The target is a CN hydrolase domain-containing protein from Candidatus Bathyarchaeota archaeon.

Target sequence: MRVSLIHLKTRDSLEEIFKAVHERIREAAEQKPNFVALPEYFSVPGFIEKYSSVMEIFESTYDPTVKFLMEVSAELPDIYIVGGTLIERDRNAFFNTCTVWKDAELLGAYRKRNLVNVEVKMGLSRGDRPAVFPTEFGKIGLLICADIFDAEAVKQTVDLGAEVIFLPVASLSTHPDVKGHPLSEKIASENGVYIAKIGNVRSGARGGRSAVIAPWGVIGEAPLTPTDFVLTVDLDMQRLKAYRKGISGGFSTPR

Starting nanobody, numbered sequentially along the chain: EVKLVESGGGLVQPGGSLRLSCAASGGTFSDYSFGWYRQTPGKQRDLVADITSVGRTNYGDSVKGRFTISRDNTKNTVYLQMNSLKPEDTAVYYCARLTYDIVAGKLAPDNYWGQGTQVTVSS

The two are predicted to dock like this:
Amino acid sequence: MRVSLIHLKTRDSLEEIFKAVHERIREAAEQKPNFVALPEYFSVPGFIEKYSSVMEIFESTYDPTVKFLMEVSAELPDIYIVGGTLIERDRNAFFNTCTVWKDAELLGAYRKRNLVNVEVKMGLSRGDRPAVFPTEFGKIGLLICADIFDAEAVKQTVDLGAEVIFLPVASLSTHPDVKGHPLSEKIASENGVYIAKIGNVRSGARGGRSAVIAPWGVIGEAPLTPTDFVLTVDLDMQRLKAYRKGISGGFSTPR
Amino acid sequence: EVKLVESGGGLVQPGGSLRLSCAASGGTFSDYSFGWYRQTPGKQRDLVADITSVGRTNYGDSVKGRFTISRDNTKNTVYLQMNSLKPEDTAVYYCARLTYDIVAGKLAPDNYWGQGTQVTVSS
């Protein structure tokens, strides 16, 4: 399985965002990946706290984002698009929702379950279910940002058979005292899963750290510069299966 | 403000053909999906065909192989070519702007409809 993570600099308009993302996806496609993945809120200009209401975000971004994802998926019919996240409306509720596309068709969606303070203040609602679905390359699971801190959400995703967890994040900055990916490394090693963390970077900040974490360590990481970056990594699924047999032969997942 | 105007309806004999047009104004036509629906008296509007912003099409079972939906983004117009018309195709035909309903996993109307055009198939 080959994955390309689109590490994105934040921008202030949809036109700038879609142009930049489209260029990076075309760059990624040259590596013939099976999956291309985008960050949390990739199509929300200036991030969510810029807006006075979640309705304002939805009305300005939803239909253009769906059109963009469908268009890119149609242009690259052999590639799965993990569509980052968008603001979804369902009746009177709003969600932070990750979509997965193949050949211009929606294959699945996942609603963020663990909201951060700004999302709660904006009136977002929590999702209530895991998302794991098969592909010809392996079973993929979806978690969004703070969901990775929810041991039950992680457990549900793993128990449904996820081999690769895509984790869109909207990291505004990396704290100077945070080194590496300690939680993601622990989850990957204990459960025998890959974690594909797709982040962004803001001007004047060190940015998030897009990375691919295997059970045996970090196998790819975007630079700490405030620039767009295409991170392409091969996931050895045979090695993953062998690793999983090792931890199952020990009579359970690690304690 | 989004406005949809249907045209091309009329009276036709069984086995005949008609082409409906839906002219859209007041929005970014290329960003949206569109659909044709039809309604007989006392019934709800039924999906006839839809077309995505990228040109992918879907048809109701009763019209597959007979009807063709298309779009021209340069004219902001959606078309429905209706061939091999049957008396049961008699209805008011409506154009609608569609959005993607992630919950339902399909296209759905977003409250912008035309006024409708009558199609009557009668010998």
């Amino acid at each position: 399985m080959r994955v390309s993570l689109i590490h994105l600099k934040t921008r202030d308009s949809l036109e700038e965002i879609f142009k930049a993302v489209h260029e990076r996806i075309r760059e990624a496609a040259e590596q013939k990946p099976n999956f291309v993945a985008l960050p949390e809120y990739f199509s929300v200009p200036g991030f969510i706290e810029k807006y006075s209401s979640v309705m304002e975000i939805f009305e300005s971004t939803y239909d253009p984002t769906v059109k963009f994802l469908m268009e890119v998926s149609a242009e690259l019919p052999d590639i799965y698009i993990v569509g980052g996240t968008l603001i979804e409306r369902d009746r009177n509720a709003f969600f932070n929702t990750c979509t997965v596309w193949k050949d211009a068709e929606l294959l699945g969606a996942y609603r963020k379950r663990n909201l951060v303070n700004v999302e709660v203040k904006m009136g977002l609602s929590r999702g209530d279910r895991p998302a794991v679905f098969p592909t010809e390359f392996g079973k993929i699971g979806l978690l969004i940002c703070a969901d990775i801190f929810d041991a039950e959400a992680v457990k549900q995703t793993v128990d449904l058979g996820a081999e690769v967890i895509f984790l869109p994040v909207a990291s505004l900055s990396t704290h100077p005292d945070v080194k590496g990916h300690p939680l993601s490394e622990k989850i990957a090693s204990e459960n025998g899963v890959y974690i594909a963390k797709i982040g962004n970077v803001r001007s004047g900040a060190r940015g998030g750290r897009s990375a691919v974490i295997a059970p045996w360590g970090v196998i790819g990481e975007a630079p700490l510069t405030p620039t767009d970056f295409v991170l392409t990594v091969d996931l050895d699924m045979q090695r993953l299966k062998a690793y999983r047999k090792g931890i199952s032969g020990g009579f359970s997942t690690p304690r | 403000e989004v406005k949809l105007v249907e045209s091309g309806g009329g009276l036709v004999q069984p086995g005949g053909s008609l082409r409906l047009s839906c002219a859209a104004s007041g929005g970014t036509f290329s960003d949206y999906s569109f659909g044709w629906y039809r309604q007989t008296p006392g019934k709800q509007r039924d999906l006839v065909a839809d077309i995505t912003s990228v040109g992918r099409t879907n048809y109701g079972d009763s019209v597959k192989g007979r009807f063709t939906i298309s779009r021209d983004n340069t004219k902001n117009t959606v078309y429905l070519q209706m061939n091999s018309l049957k008396p049961e195709d008699t209805a008011v035909y409506y154009c609608a702007r569609l959005t993607y309903d992630i919950v339902a996993g399909k296209l759905a109307p977003d409250n912008y409809w035309g006024q409708g055009t009558q199609v009557t198939v009668s010998s």

All structures and binding outcomes here are computed predictions, not laboratory measurements.

What happens when the starting nanobody, our first template, takes S53I, V54G and Y100V? In CDR2, S53 grazes target K67 and M70, while V54 rests on M70, E71 and A74. In CDR3, Y100 lies against target V66, M70 and L106, and its backbone hydrogen-bonds to Y62.

Prediction: The variant is far inferior by the score and cannot be placed reliably on the target. Shrinking two side chains around target M70 probably removes important nonpolar contact, though no single mutation can be blamed.

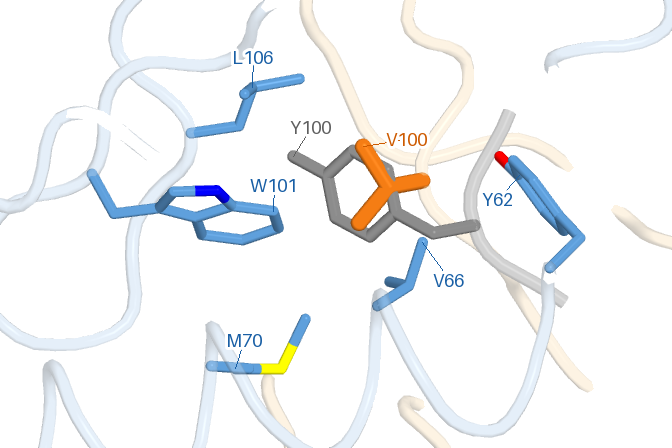
Y100V near target Y62, V66, M70 and L106, with the old side chain gray, the new one orange and target residues blue. The close-ups each come from a single predicted structure, whose polar contacts are dashed; a bond that most other predictions lack is treated as absent in the text.

How does R56S fare? Binder R56, in CDR2, sits against target D103 and A104, forming a salt bridge with D103 and a hydrogen bond to its backbone.

Prediction: By the score, it is greatly inferior to the template, and no dependable binding mode emerges. Serine is short and neutral, so it likely cannot replace either bond to this acidic loop.

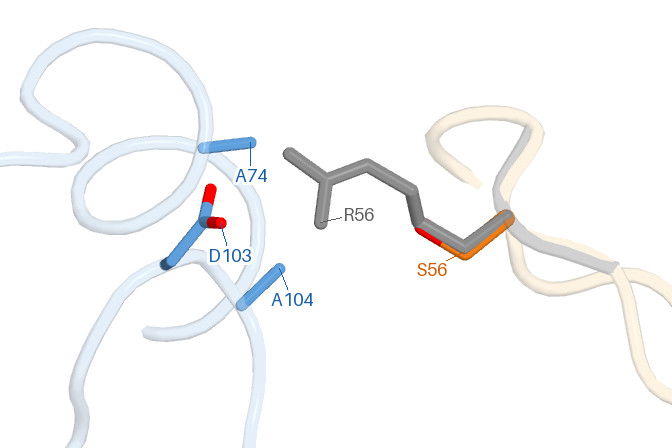
R56S, overlaid on the template's pose, beside target A74, D103 and A104.

What do S30P, Y32W and S53D do together? In CDR1, S30 brushes target K67 and Y32 leans on target D63. Binder S53 lightly touches target K67 and M70.

Prediction: This combination is far inferior by the score, with an uncertain placement. Proline may restrict the loop, tryptophan may crowd its site, or aspartate may be costly to bury, but there are no reliable contacts to decide among these.

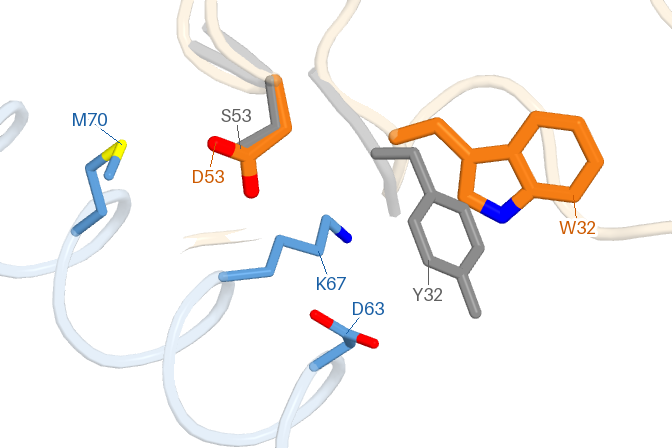
Y32W and S53D, overlaid on the template's pose, with target D63, K67 and M70.

What follows from R56G, which removes the binder side chain that bonds to target D103 and touches A104?

Prediction: The score makes it inferior by a wide margin, and the nanobody finds no convincing position. Since glycine and serine fare alike, the loss of arginine's reach and charge is the likely common cause.

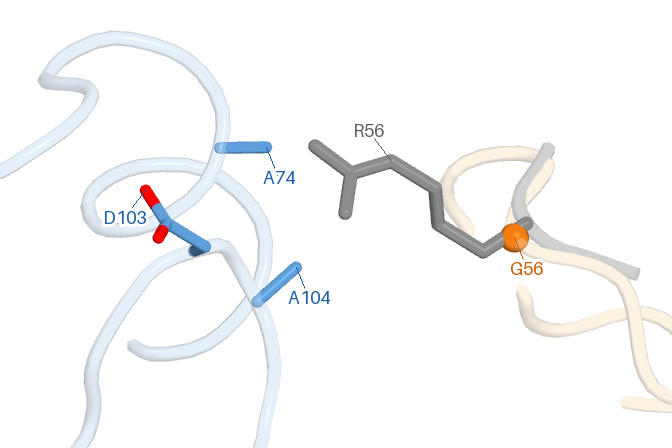
R56G beside target A74, D103 and A104.

How do T52N, D101I and G105R compare with the template? T52, in CDR2, rests against target M70, while D101 and G105, in CDR3, have no consistent partner.

Prediction: The variant is far superior by the score and becomes the template. Binder R105 hydrogen-bonds to the backbone of target L107, I101 brushes target Y62, and N52 only grazes target M70. Binder Y100 gains contact with target W101, V103 eases off target D90, and binder D110 is no longer close to the like-charged target D63. The added bond and a less negative CDR3 plausibly suit this acidic surface, although the mutations' shares cannot be separated here.

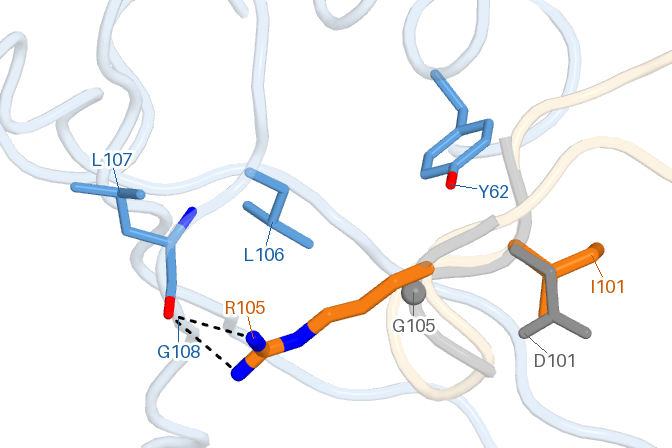
G105R and D101I with target Y62, L106, L107 and G108.

What is the effect of Y32N, S53N and I102L? In the template, Y32 meets target D63, S53 now rests on target K67, and I102 in CDR3 nestles among target Y62, E88 and L106.

Prediction: The result is much inferior by the score. Binder L102 keeps those partners and adds target T99 and W101, and N53 still meets target K67. However, binder N32 has no stable contact and V54 loses target M70. These losses may outweigh the gains around position 102.

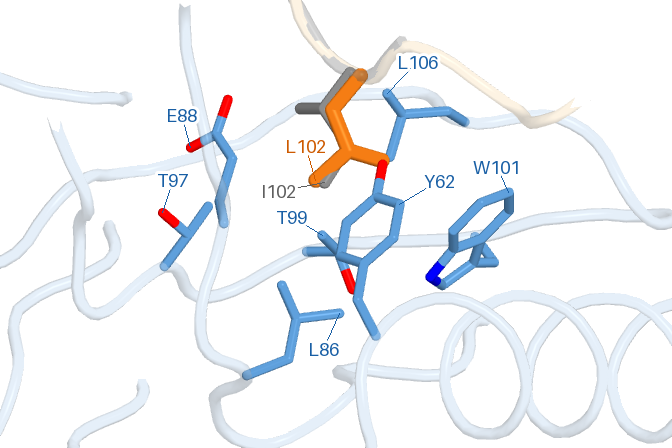
I102L among target Y62, E88, T99, W101 and L106.

What about S30A, S53I and I102F? Binder S30 skims target K67, S53 lies against it, and I102 contacts target Y62, E88 and L106.

Prediction: By the score, this variant is far inferior. Binder A30 has no lasting contact, I53 adds target M70, F102 adds target L86, T99 and A109, and R105 settles against target L107. Yet the hydrogen bonds from binder T99 to target D63 and from the Y100 backbone to target Y62 both disappear. The bulky phenylalanine may push CDR3 out of position, trading well-aligned bonds for extra surface contact.

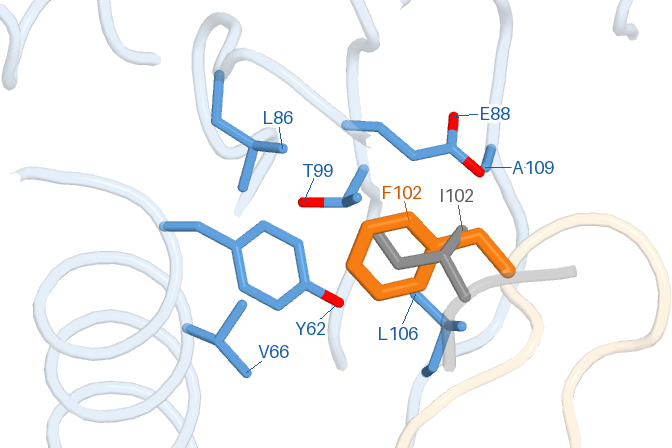
I102F among target Y62, L86, E88, T99, L106 and A109.

How does the design respond to Y100P, I102V and R105N, all in CDR3? Y100 bonds to target Y62 and covers V66, M70, W101 and L106. Binder I102 meets target Y62, E88 and L106, and R105 bonds to the backbone of target L107.

Prediction: It is greatly inferior by the score, with no trustworthy arrangement of the complex. All three side chains get smaller, and proline also constrains the backbone and lacks an amide hydrogen, so the loop probably loses both shape and contact.

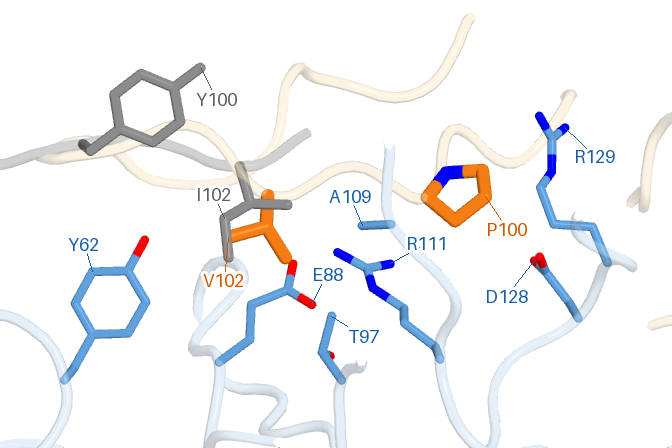
I102V and Y100P, with target residues including Y62, E88, T97 and R111.

What does V103S do alone? This CDR3 valine makes only glancing contact with target E88, D90 and R111.

Prediction: Serine is superior by the score and joins the template. It touches the same residues just as lightly, while binder I102 gains target L86. A small polar side chain probably suits these charged surroundings better than valine, and may let its neighbor settle further in.

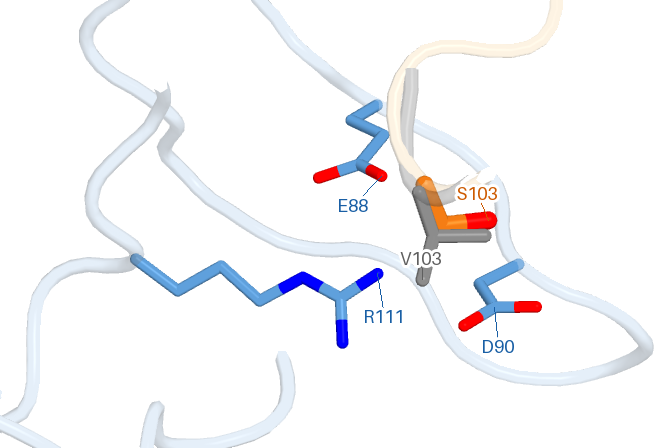
V103S near target E88, D90 and R111.

Where does R56H leave the design? Binder R56 still lies against target D103, with its salt bridge and its hydrogen bond to the backbone.

Prediction: The variant is inferior by the score. Histidine merely brushes target D103 and A104 and makes neither bond, presumably because it is shorter and mostly uncharged at neutral pH.

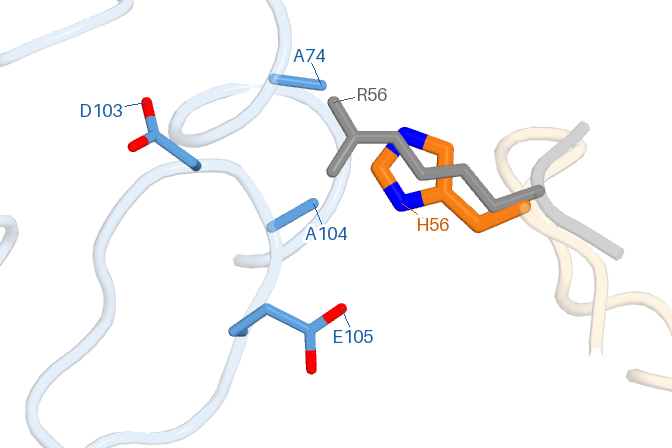
R56H beside target A74, D103, A104 and E105.

What comes of I101W, at a CDR3 position where isoleucine just reaches target Y62?

Prediction: Tryptophan proves inferior by the score. It only skims target Y62 and R89, although binder D31 gains contact with target P64 and K67. The contacts do not clearly explain the decline; perhaps the large ring finds nowhere to bury itself.

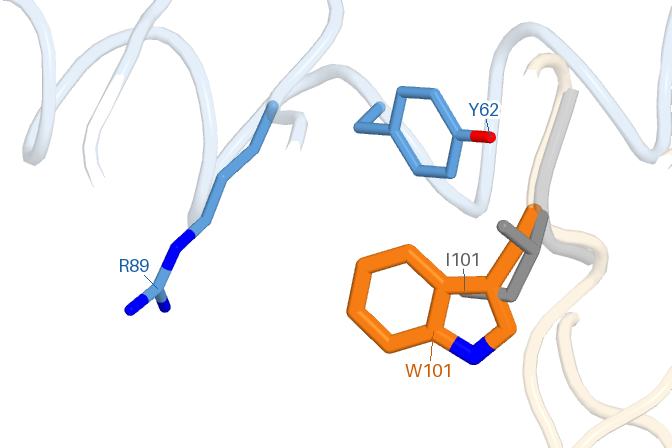
I101W near target Y62 and R89.

How do Y32R, R56L and R105G fare together? Binder Y32 rests on target D63, R56 bonds to target D103, and R105 bonds to the backbone of target L107.

Prediction: The score marks this variant as far inferior. Binder R32 forms a salt bridge with target D63, the S30 backbone bonds to target K67, and D31 meets target P64. But L56 only grazes target A104, and G105 scarcely reaches target L106. The gains in CDR1 apparently cannot make up for the bonds lost with the two original arginines.

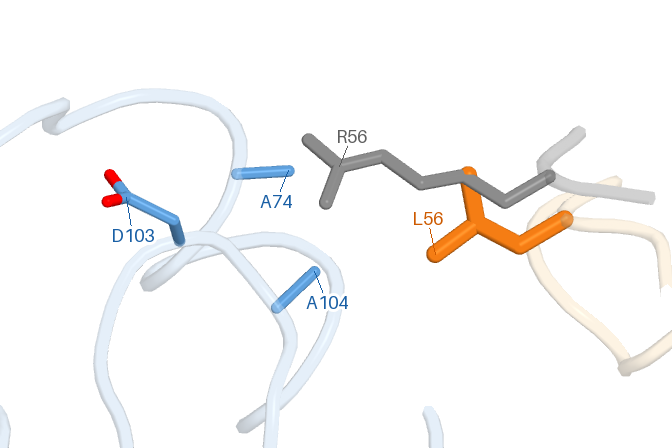
R56L beside target A74, D103 and A104.

What changes with F34Y, at a CDR1 position with no regular target contact?

Prediction: The variant is about level by the score, so the template keeps F34. Tyrosine also stays clear of the target, which likely leaves its added hydroxyl nothing to contribute to the interface.

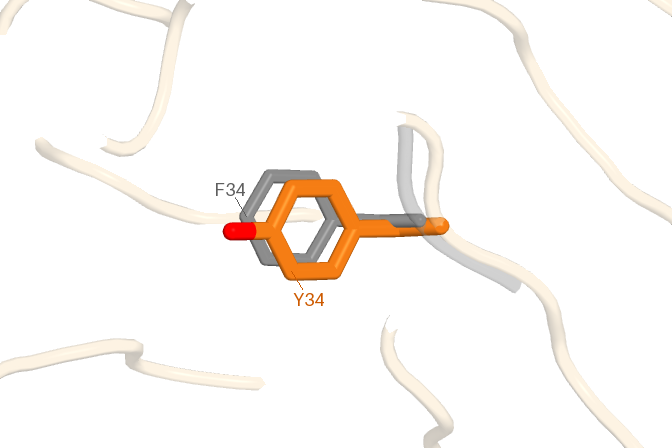
F34Y, with no target residue close enough to be drawn.

What results from R56K, Y100F and R105G? Binder R56 pairs with target D103, and R105 bonds to target L107. Binder Y100 bonds through its backbone to target Y62 and covers V66, M70, W101 and L106.

Prediction: Together they are inferior by the score. Binder F100 retains all of tyrosine's contacts. K56 keeps the hydrogen bond to the backbone of target D103 but shifts its salt bridge to target E105, and G105 has no persistent partner. The lost bond at 105 or the altered pairing at 56 therefore seems a likelier cause than the missing hydroxyl.

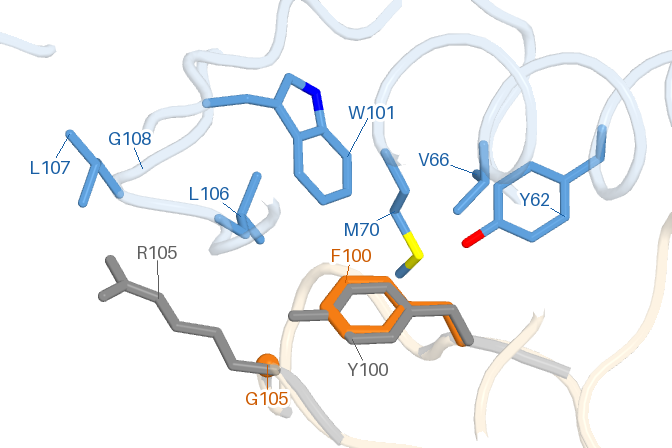
Y100F and R105G with target Y62, V66, M70, W101, L106 and L107.

How does Y100M compare? It replaces the binder ring that spans target V66, M70, W101 and L106, at a position whose backbone bonds to target Y62.

Prediction: The two are roughly equal by the score, and Y100 stays. Methionine preserves the backbone bond and the contacts with target V66 and L106, but gives up M70 and W101. Meanwhile, binder N52 closes on target M70 and R105 on target L107. A long nonpolar side chain seems sufficient here, perhaps helped by these adjustments.

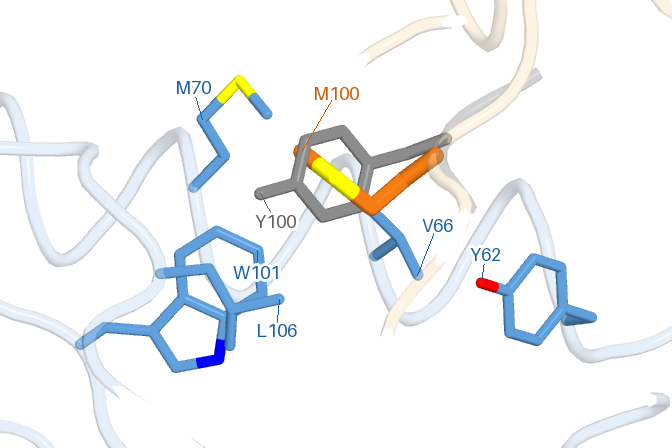
Y100M among target Y62, V66, M70, W101 and L106.

What does S30G do in CDR1, where serine lightly touches target K67?

Prediction: By the score, the design is essentially unchanged, and the template retains S30. Glycine makes a similarly faint contact with target K67, suggesting that the serine side chain adds little.

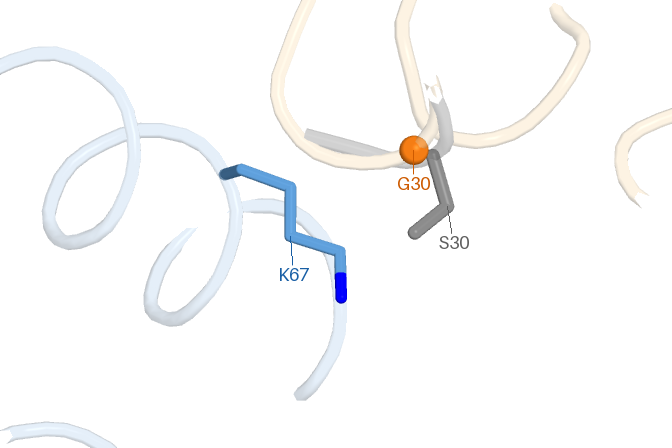
S30G near target K67.

What happens with S33G, at a CDR1 position that has no sustained contact with the target?

Prediction: This variant is superior by the score and becomes the template. Glycine has no steady partner either, but nearby binder D31 now rests on target P64. The effect is probably indirect, with glycine's backbone freedom letting the loop fit better against the helix.

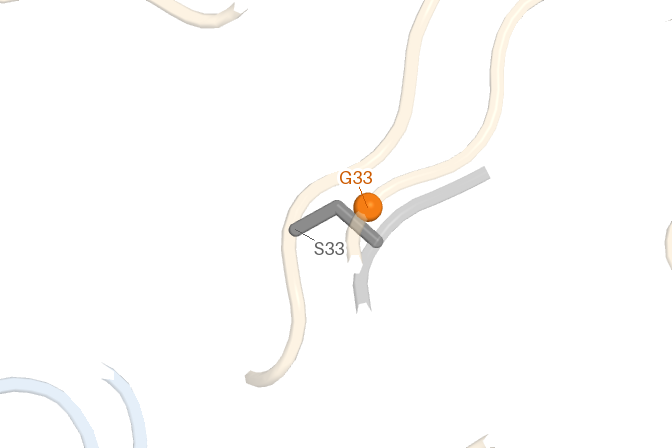
S33G, with no target residue near enough to be shown.

The best design carries S33G, T52N, D101I, V103S and G105R. It is far superior to the starting nanobody by the score, and its interface is predicted with confidence.

Final sequence: EVKLVESGGGLVQPGGSLRLSCAASGGTFSDYGFGWYRQTPGKQRDLVADINSVGRTNYGDSVKGRFTISRDNTKNTVYLQMNSLKPEDTAVYYCARLTYIISARKLAPDNYWGQGTQVTVSS

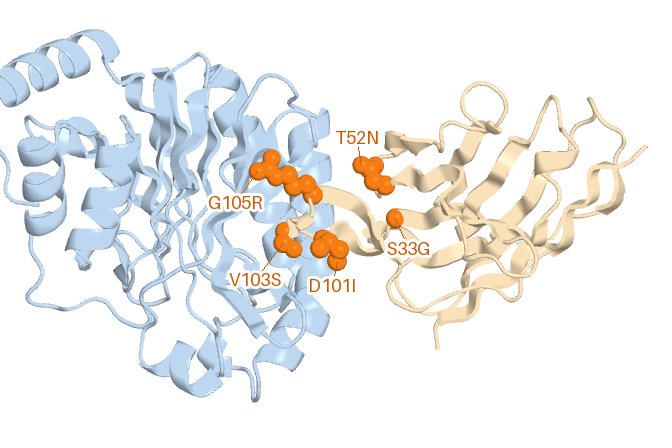
The final complex, with the target pale blue, the binder pale orange and side chains that differ from the start as orange spheres.

The predictions favor a binder that covers the target's nonpolar patch and secures it with polar bonds. Binder position 100 suits a large, mostly nonpolar side chain, such as tyrosine or methionine, over target V66 and L106. Binder I102 fits among target Y62, L86, E88, T99 and L106, and V54 covers target M70 and E71, though replacements at these two positions appear only alongside other mutations. Arginine is favored at 56, where it bonds to target D103, and probably at 105, where it reaches the backbone of target L107. The hydrogen bonds from binder T99 to target D63 and from the Y100 backbone to target Y62 also appear worth preserving, as does Y32 against target D63.

At the margins, the predictions favor small residues: serine at binder position 103 and glycine at 33. They disfavor short or neutral side chains at 56, tryptophan at 101, and combinations that shrink the central nonpolar residues or add contact at the cost of the existing hydrogen bonds.